Scientist: The target is the SbsA Ig-like domain-containing protein from Prokaryotic dsDNA virus sp.

Target sequence: MIILDTNATQKIKFIPREYNADKVVITNEDTNTSVEYVGLTFTKEAYYLKTDITFSPVLKKGTFYVINVENSGESIYRDRIFCTDQTPPSSYTINEGEYIEHETTNEYIVL

Starting minibinder: SLIDFEPLDPEITEEDLEEILSHFTEEKAKKIVEELEKSDENIHVPVKLKSGKTYLVAINNLDGDYIGFIVPLED

Colleague: All structures and outcomes here are computed predictions, with nothing measured at the bench.

Scientist: How does the binder fare with p.Ala29Leu and p.Ile32Tyr in helix 2, p.Lys48Met in strand 2 and p.Leu62Ala in strand 3?

Colleague: It greatly underperforms the start in silico, and no reliable complex emerges. Originally, Leu62 rests against the target's Arg17, Ser75, Ile76 and Tyr77, and Ile32 against its Tyr108, while the other two make no consistent contact. Alanine may leave the leucine's site unfilled, but the four swaps cannot be separated.

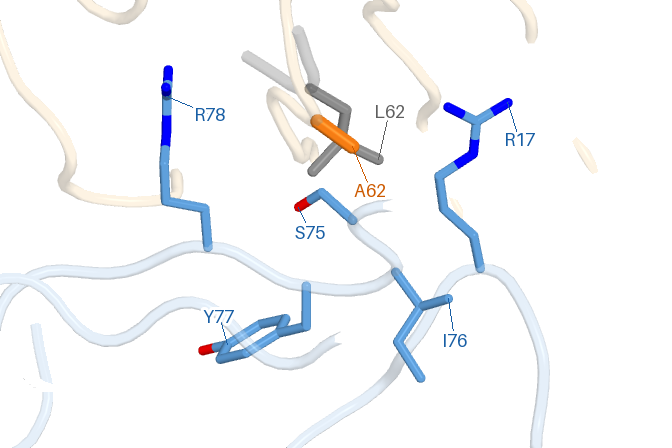
The p.Leu62Ala swap, old side chain gray and new orange, with target Arg17 and Ser75 to Arg78 in blue. Here and below, any dashes link polar atoms that lie close in one sampled model; the text follows the consensus of the predictions, so the two can differ.

Scientist: What about p.Ile32Val with p.Ala58Phe in strand 3?

Colleague: That design is far inferior by the score, again without a dependable placement. Ala58 sits against target Ile15, where a phenyl ring might not fit, though the helix swap could also contribute.

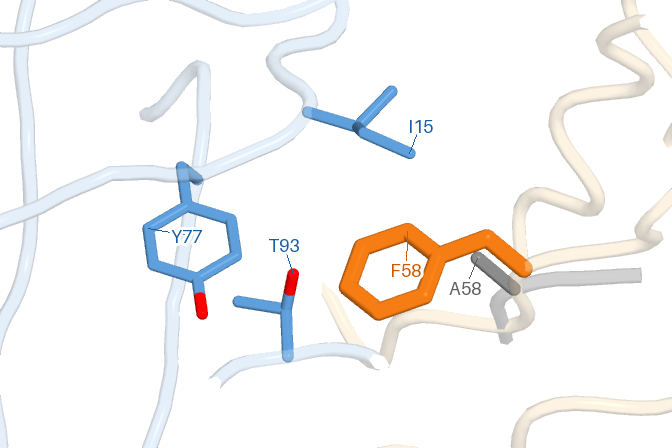
The p.Ala58Phe swap beside target Ile15, Tyr77 and Thr93.

Scientist: And p.Ile32Val alone?

Colleague: It underperforms the start in silico. The shorter side chain leaves target Tyr108 and only grazes Val110 as the binder shifts. The setback is smaller than with the pair, suggesting that phenylalanine at 58 does harm of its own.

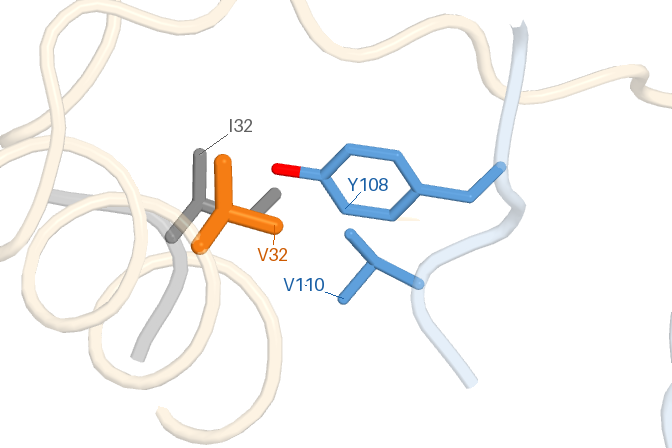
The p.Ile32Val swap with target Tyr108 and Val110.

Scientist: Suppose the design has p.Lys28Leu and p.Ile32Leu in helix 2, p.Glu41Asp in a loop and p.Phe69Tyr in strand 4.

Colleague: It is about level by the score, so the start remains the working design. Leu28 takes over contact with target Tyr108 from position 32. Asp41 gains a hydrogen bond to the backbone of target Met1 but lies near the similarly charged Asp79. The binder shifts, position 69 trades target Arg17 for Ile15, and the salt bridge to Arg17 passes from binder Glu6 to Asp65. Gains and losses plausibly cancel.

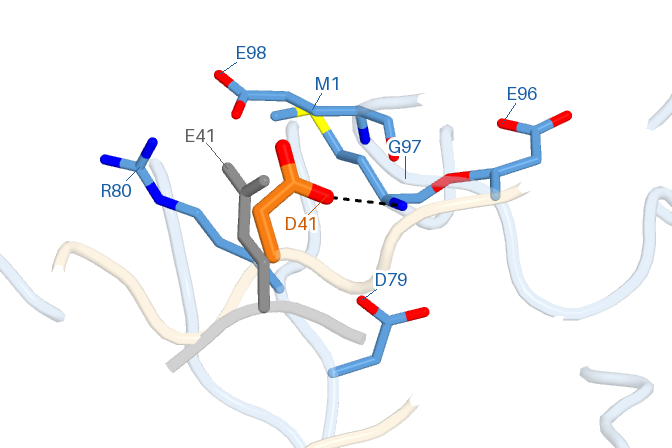
The p.Glu41Asp swap among target residues including Met1, Asp79 and Arg80.

Scientist: What does p.Glu41His do?

Colleague: It roughly ties in silico and is not kept. Glutamate lies against target Met1 and Arg80, whereas histidine only brushes Arg78 to Arg80. New contacts elsewhere, including binder Ser39 against target Arg80, may compensate.

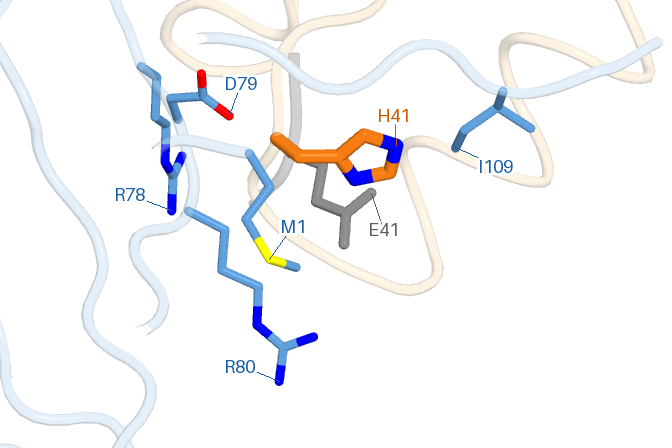
The p.Glu41His swap near target Met1, Arg78, Asp79 and Arg80.

Scientist: How about p.Phe69His?

Colleague: By the score, it is far inferior. Histidine keeps the phenylalanine's contact with target Arg17, adds a hydrogen bond to that residue's backbone and reaches Pro16. Elsewhere, binder Asp40 loses a backbone hydrogen bond to target Arg80. These contacts hardly explain so large a drop. One possibility is that shielding a polar ring from water costs more than the new bond repays.

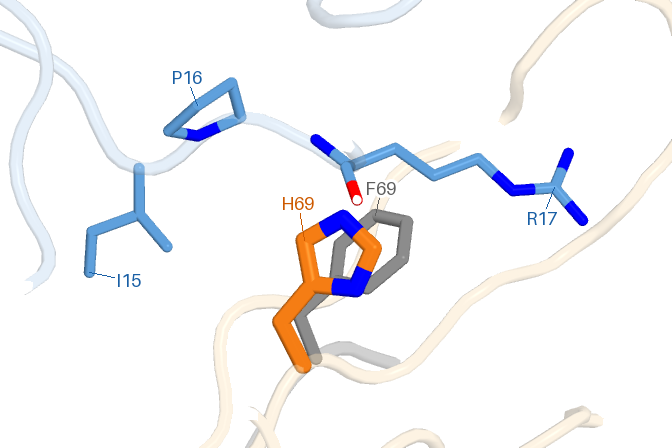
The p.Phe69His swap beside target Ile15, Pro16 and Arg17.

Scientist: Take p.Ser39Thr in helix 2 with p.Asp65Glu in strand 4.

Colleague: This pair outperforms the start in silico and becomes the working design. Neither old residue makes a lasting contact. Glu65, one carbon longer than aspartate, forms a salt bridge with target Arg17, while Thr39 just skims Arg80. The binder shifts, and its Asp63 gains a hydrogen bond to the backbone of target Ser75. The acid's longer reach is a plausible cause, though neither swap is tested alone.

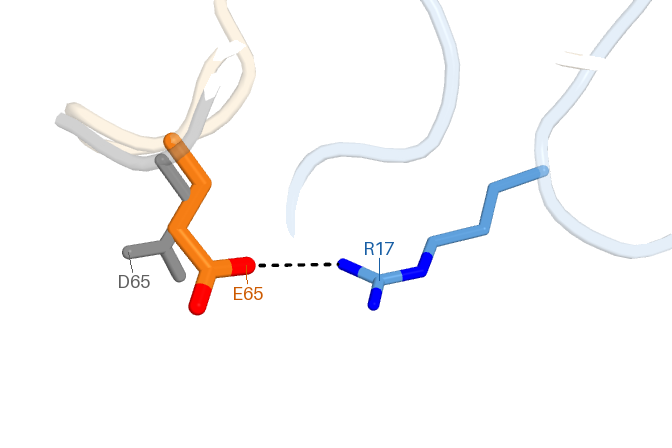
The p.Asp65Glu swap with target Arg17.

Scientist: From there, what follows from p.Ile32Glu, p.Leu62Ile, p.Glu65Lys and, also in strand 4, p.Val71Ile?

Colleague: The design underperforms heavily in silico, with no trustworthy binding arrangement. Lysine puts a positive charge where Glu65 pairs with target Arg17, so repulsion is a reasonable suspect. The isoleucines might also disturb the fit of position 62 around target Ile76 and of position 71 against target Ile15 and Tyr47. Ile32 is already out of steady contact in the working design.

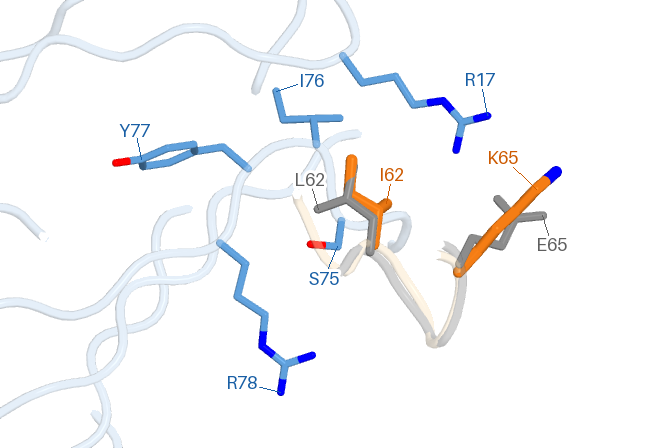
The p.Leu62Ile and p.Glu65Lys swaps overlaid on the earlier design's pose, with target Arg17 and Ser75 to Arg78.

Scientist: And p.Lys31Arg in helix 2 with p.Lys48Ser?

Colleague: The result is comparable by the score, and neither is carried forward. Position 31 has no regular partner with either side chain, and Ser48 adds only a glancing touch of target Thr104, so little changes at the interface.

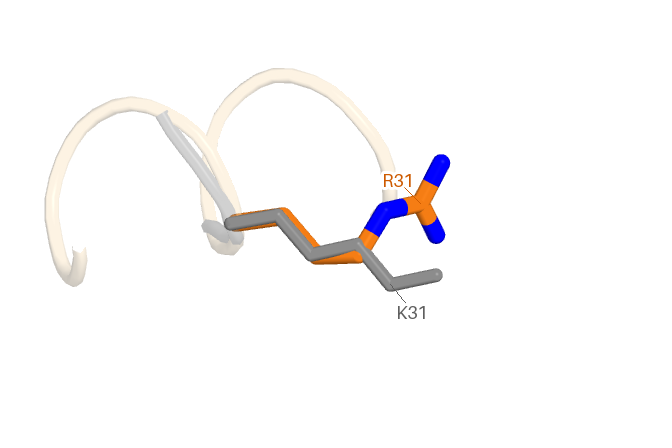
The p.Lys31Arg swap, with the old binder overlaid on the new pose and no target residue near enough to draw.

Scientist: What happens with p.Ala58Glu and p.Phe69His together?

Colleague: They are inferior to the working design by the score. Position 58 gives up target Ile15 and brings a negative charge near Asp79, which is probably unfavorable. His69 keeps target Arg17 and adds Ile15, but the binder moves, breaking the links from its Glu6 and Asp9 to target Arg17 and Tyr47, respectively. Either swap could be responsible.

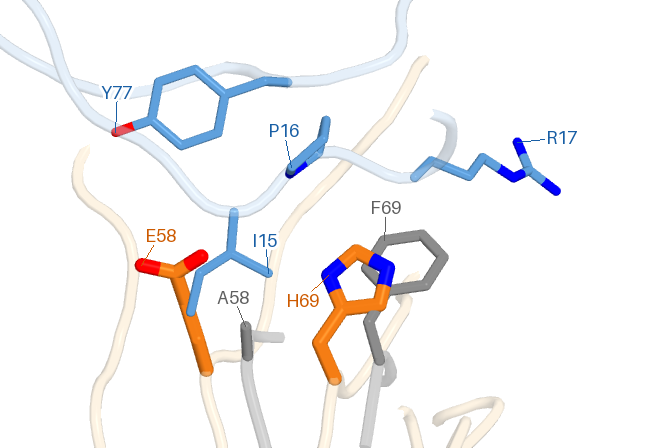
The p.Phe69His and p.Ala58Glu swaps with target Ile15, Pro16, Arg17 and Tyr77.

Scientist: What about p.Phe69Leu?

Colleague: Leucine is superior by the score and joins the working design. Where phenylalanine leans only on target Arg17, leucine covers Ile15, Pro16 and Arg17. Farther away, binder Lys28 meets target Leu111, and binder His44 hydrogen bonds to target Asn106. A flexible, nonpolar side chain seems to fit this stretch better than a flat ring.

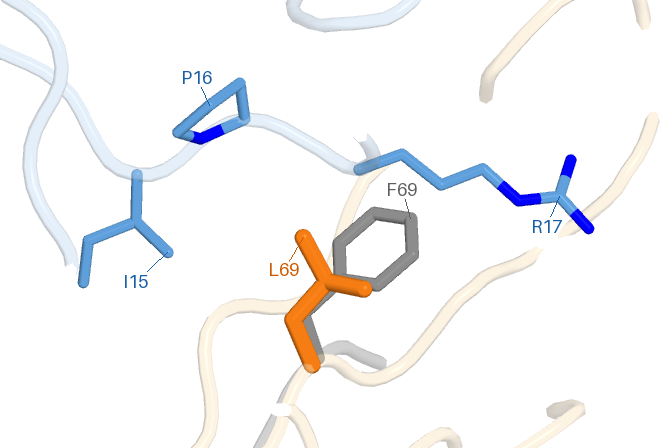
The p.Phe69Leu swap beside target Ile15, Pro16 and Arg17.

Scientist: Consider p.Thr54Lys, p.Leu56Ile and p.Leu62Ile along strand 3, plus p.Leu69Thr.

Colleague: In silico, that design underperforms by a wide margin. Ile62 holds target Arg17 and Ser75 but loses Ile76 and Tyr77, and Thr69 scarcely reaches the stretch that leucine covers. Position 54 stays out of contact and 56 stays marginal. Isoleucine and threonine both branch close to the backbone and may fill these sites poorly, although no single swap is isolated.

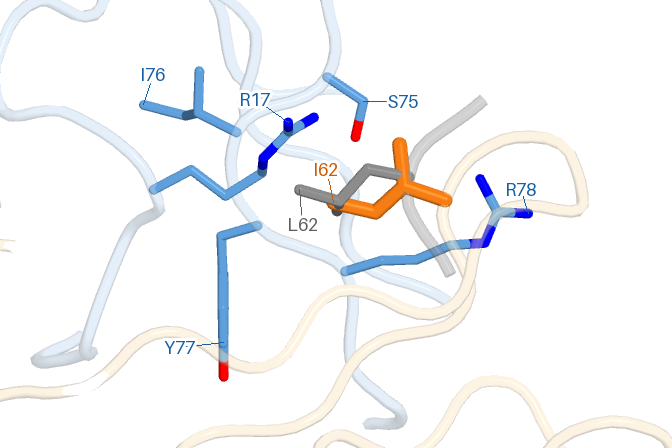
The p.Leu62Ile swap with target Arg17 and Ser75 to Arg78.

Scientist: How do the loop swaps p.Asp40Gly and p.Asn42Ser fare?

Colleague: They come out about even by the score, leaving the working design unchanged. Glycine gives up a salt bridge to target Arg78 and backbone hydrogen bonds to Asp79 and Arg80, but also removes a negative charge near target Glu29. Ser42 loses the asparagine's packing against target Tyr77 and Asp79, keeps the backbone bond to Asp79 and adds another hydrogen bond to it. Binder Glu41 gains a salt bridge to target Arg80. It looks like a balanced exchange.

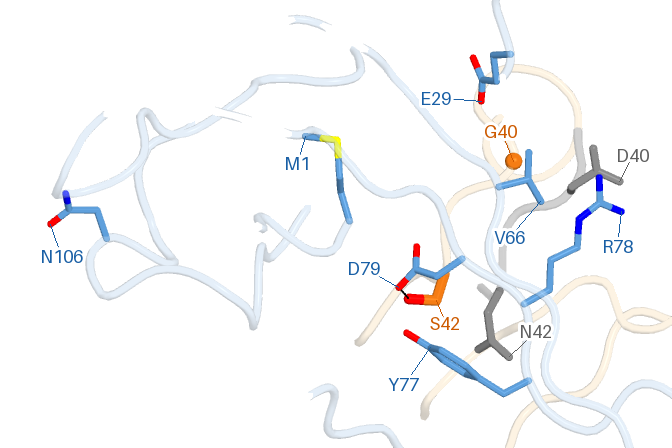
The p.Asn42Ser and p.Asp40Gly swaps with target residues including Glu29, Tyr77, Arg78 and Asp79.

Scientist: And p.Glu6Arg in strand 1 with p.Asp9Pro in the following loop?

Colleague: That pair is far inferior by the score. Arg6 loses the glutamate's salt bridge to target Arg17. Pro9 still lies against target Tyr47 but lacks the aspartate's hydrogen bond, and binder Leu8 leaves that tyrosine as the complex rearranges. Losing these polar anchors probably matters, in unknown shares.

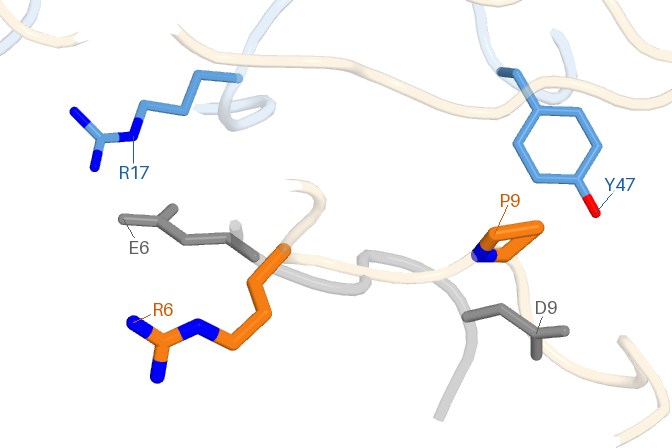
The p.Asp9Pro and p.Glu6Arg swaps with target Arg17 and Tyr47.

Scientist: What does p.Asp40Gly do by itself?

Colleague: It performs much like the working design in silico and is not adopted. Glycine only brushes target Arg78 to Arg80, so the aspartate's salt bridge and backbone bonds appear to bring little net benefit. Repulsion from target Glu29 may offset them.

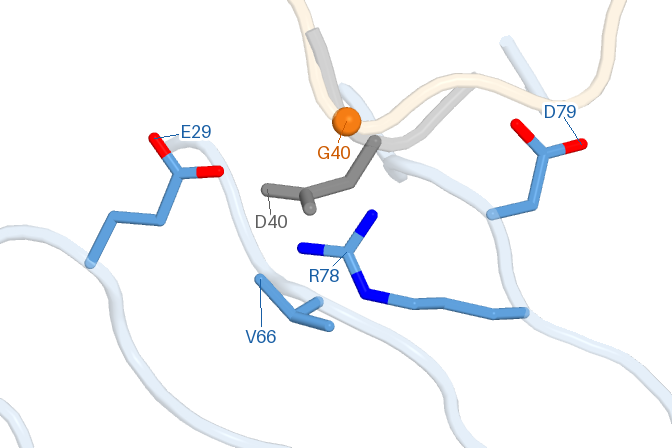
The p.Asp40Gly swap near target Glu29, Val66, Arg78 and Asp79.

Scientist: Suppose p.Asp40Gly and p.Asn42Ser come with p.Ile59Phe in strand 3 and p.Ile67Val in strand 4.

Colleague: This combination outperforms the working design in silico, and all four swaps are kept. The loop behaves as before, with Ser42 bonding to target Asp79 and Glu41 pairing with target Arg80. Position 59 has no consistent target contact either way, and Val67 loosens the contact that Ile67 makes with target Arg17. Since the loop pair alone is neutral, the gain seems to need one or both strand swaps, but the contacts do not show why.

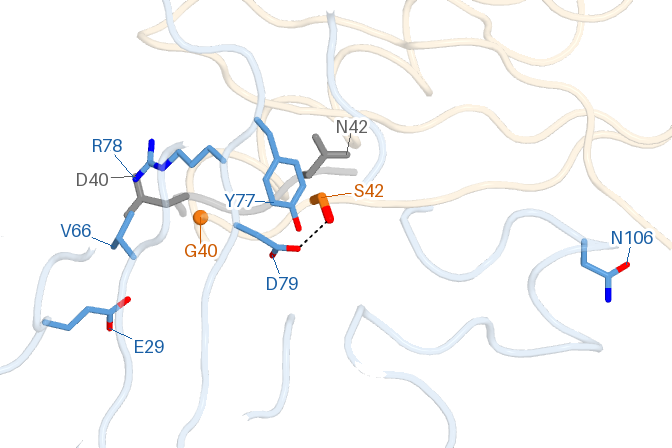
The p.Asn42Ser and p.Asp40Gly swaps among target residues including Val66, Tyr77, Arg78 and Asp79.

Scientist: How about p.Asn60Met in strand 3?

Colleague: By the score it is essentially a draw, so asparagine stays. Asn60 lies against target Arg78 and hydrogen bonds to its backbone. Methionine settles against target Tyr77 as the binder shifts, and that nonpolar contact may make up for the lost bond.

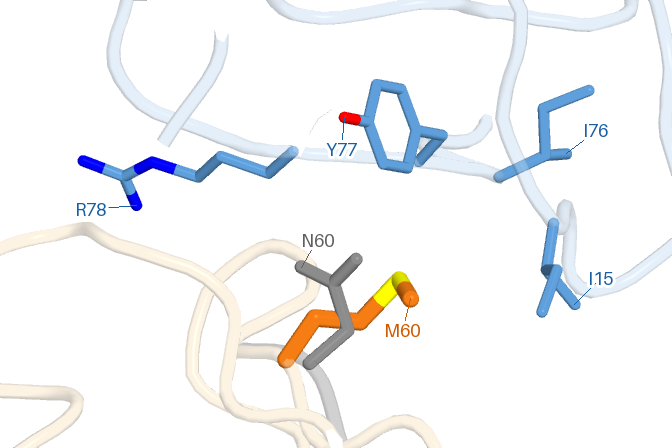
The p.Asn60Met swap with target Ile15, Ile76, Tyr77 and Arg78.

Scientist: And p.Ile32Asn with p.Pro72Arg in strand 4?

Colleague: The design underperforms severely in silico and has no credible docked arrangement. In the working design, Pro72 rests on target Tyr47, and a long charged side chain may be a poor substitute. Ile32 has no steady target partner, but asparagine could weaken its helix. Neither explanation is tested separately.

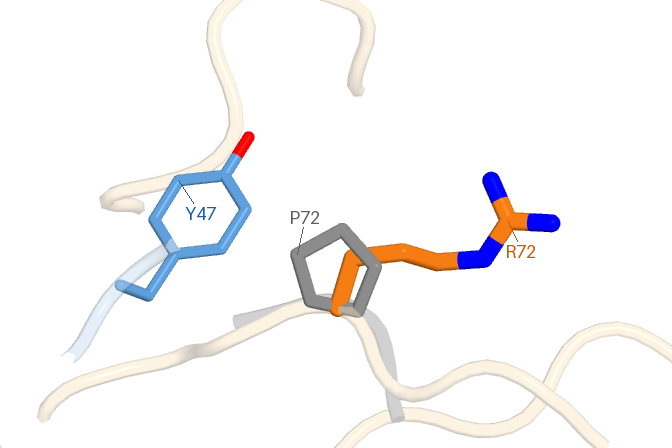
The p.Pro72Arg swap overlaid on the earlier design's pose, beside target Tyr47.

Scientist: Which design is best overall?

Colleague: The one carrying p.Ser39Thr, p.Asp40Gly, p.Asn42Ser, p.Ile59Phe, p.Asp65Glu, p.Ile67Val and p.Phe69Leu. It is far superior to the start by the score, and its interface is predicted with confidence.

Its sequence: SLIDFEPLDPEITEEDLEEILSHFTEEKAKKIVEELEKTGESIHVPVKLKSGKTYLVAFNNLDGEYVGLIVPLED

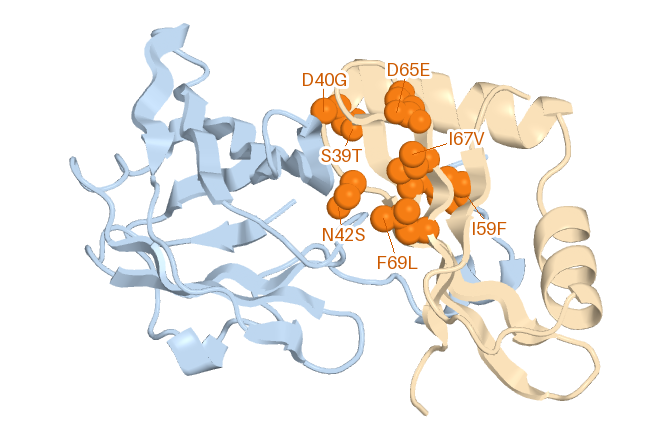
The whole final complex, target pale blue and binder pale orange, with side chains that differ from the start as orange spheres.

Scientist: So what does this target want from a binder?

Colleague: The predictions favor acids around target Arg17, supplied by binder Asp4, Glu6 and Glu65, with well-fitted nonpolar side chains alongside. Leucine at 62 spans target Arg17 and Ser75 to Tyr77. Leucine at 69, the only improvement traced to a single swap, lies on target Pro16 and Arg17. The small Ala58 and Val71 meet target Ile15, while binder Leu8, Val71 and Pro72 surround target Tyr47, with Asp9 providing a hydrogen bond.

Along the target strand from Arg78 to Arg80, binder Asn60, Ser42 and Glu41 offer hydrogen bonds and a salt bridge, though these positions tolerate alternatives. The predictions disfavor histidine at 69 and, in the starting design, valine at 32. With less certainty, because the swaps come in groups, they also argue against bulk or negative charge at 58, alanine or isoleucine at 62, threonine at 69, positive charge at 6 or 65, and disturbing the residues around target Tyr47.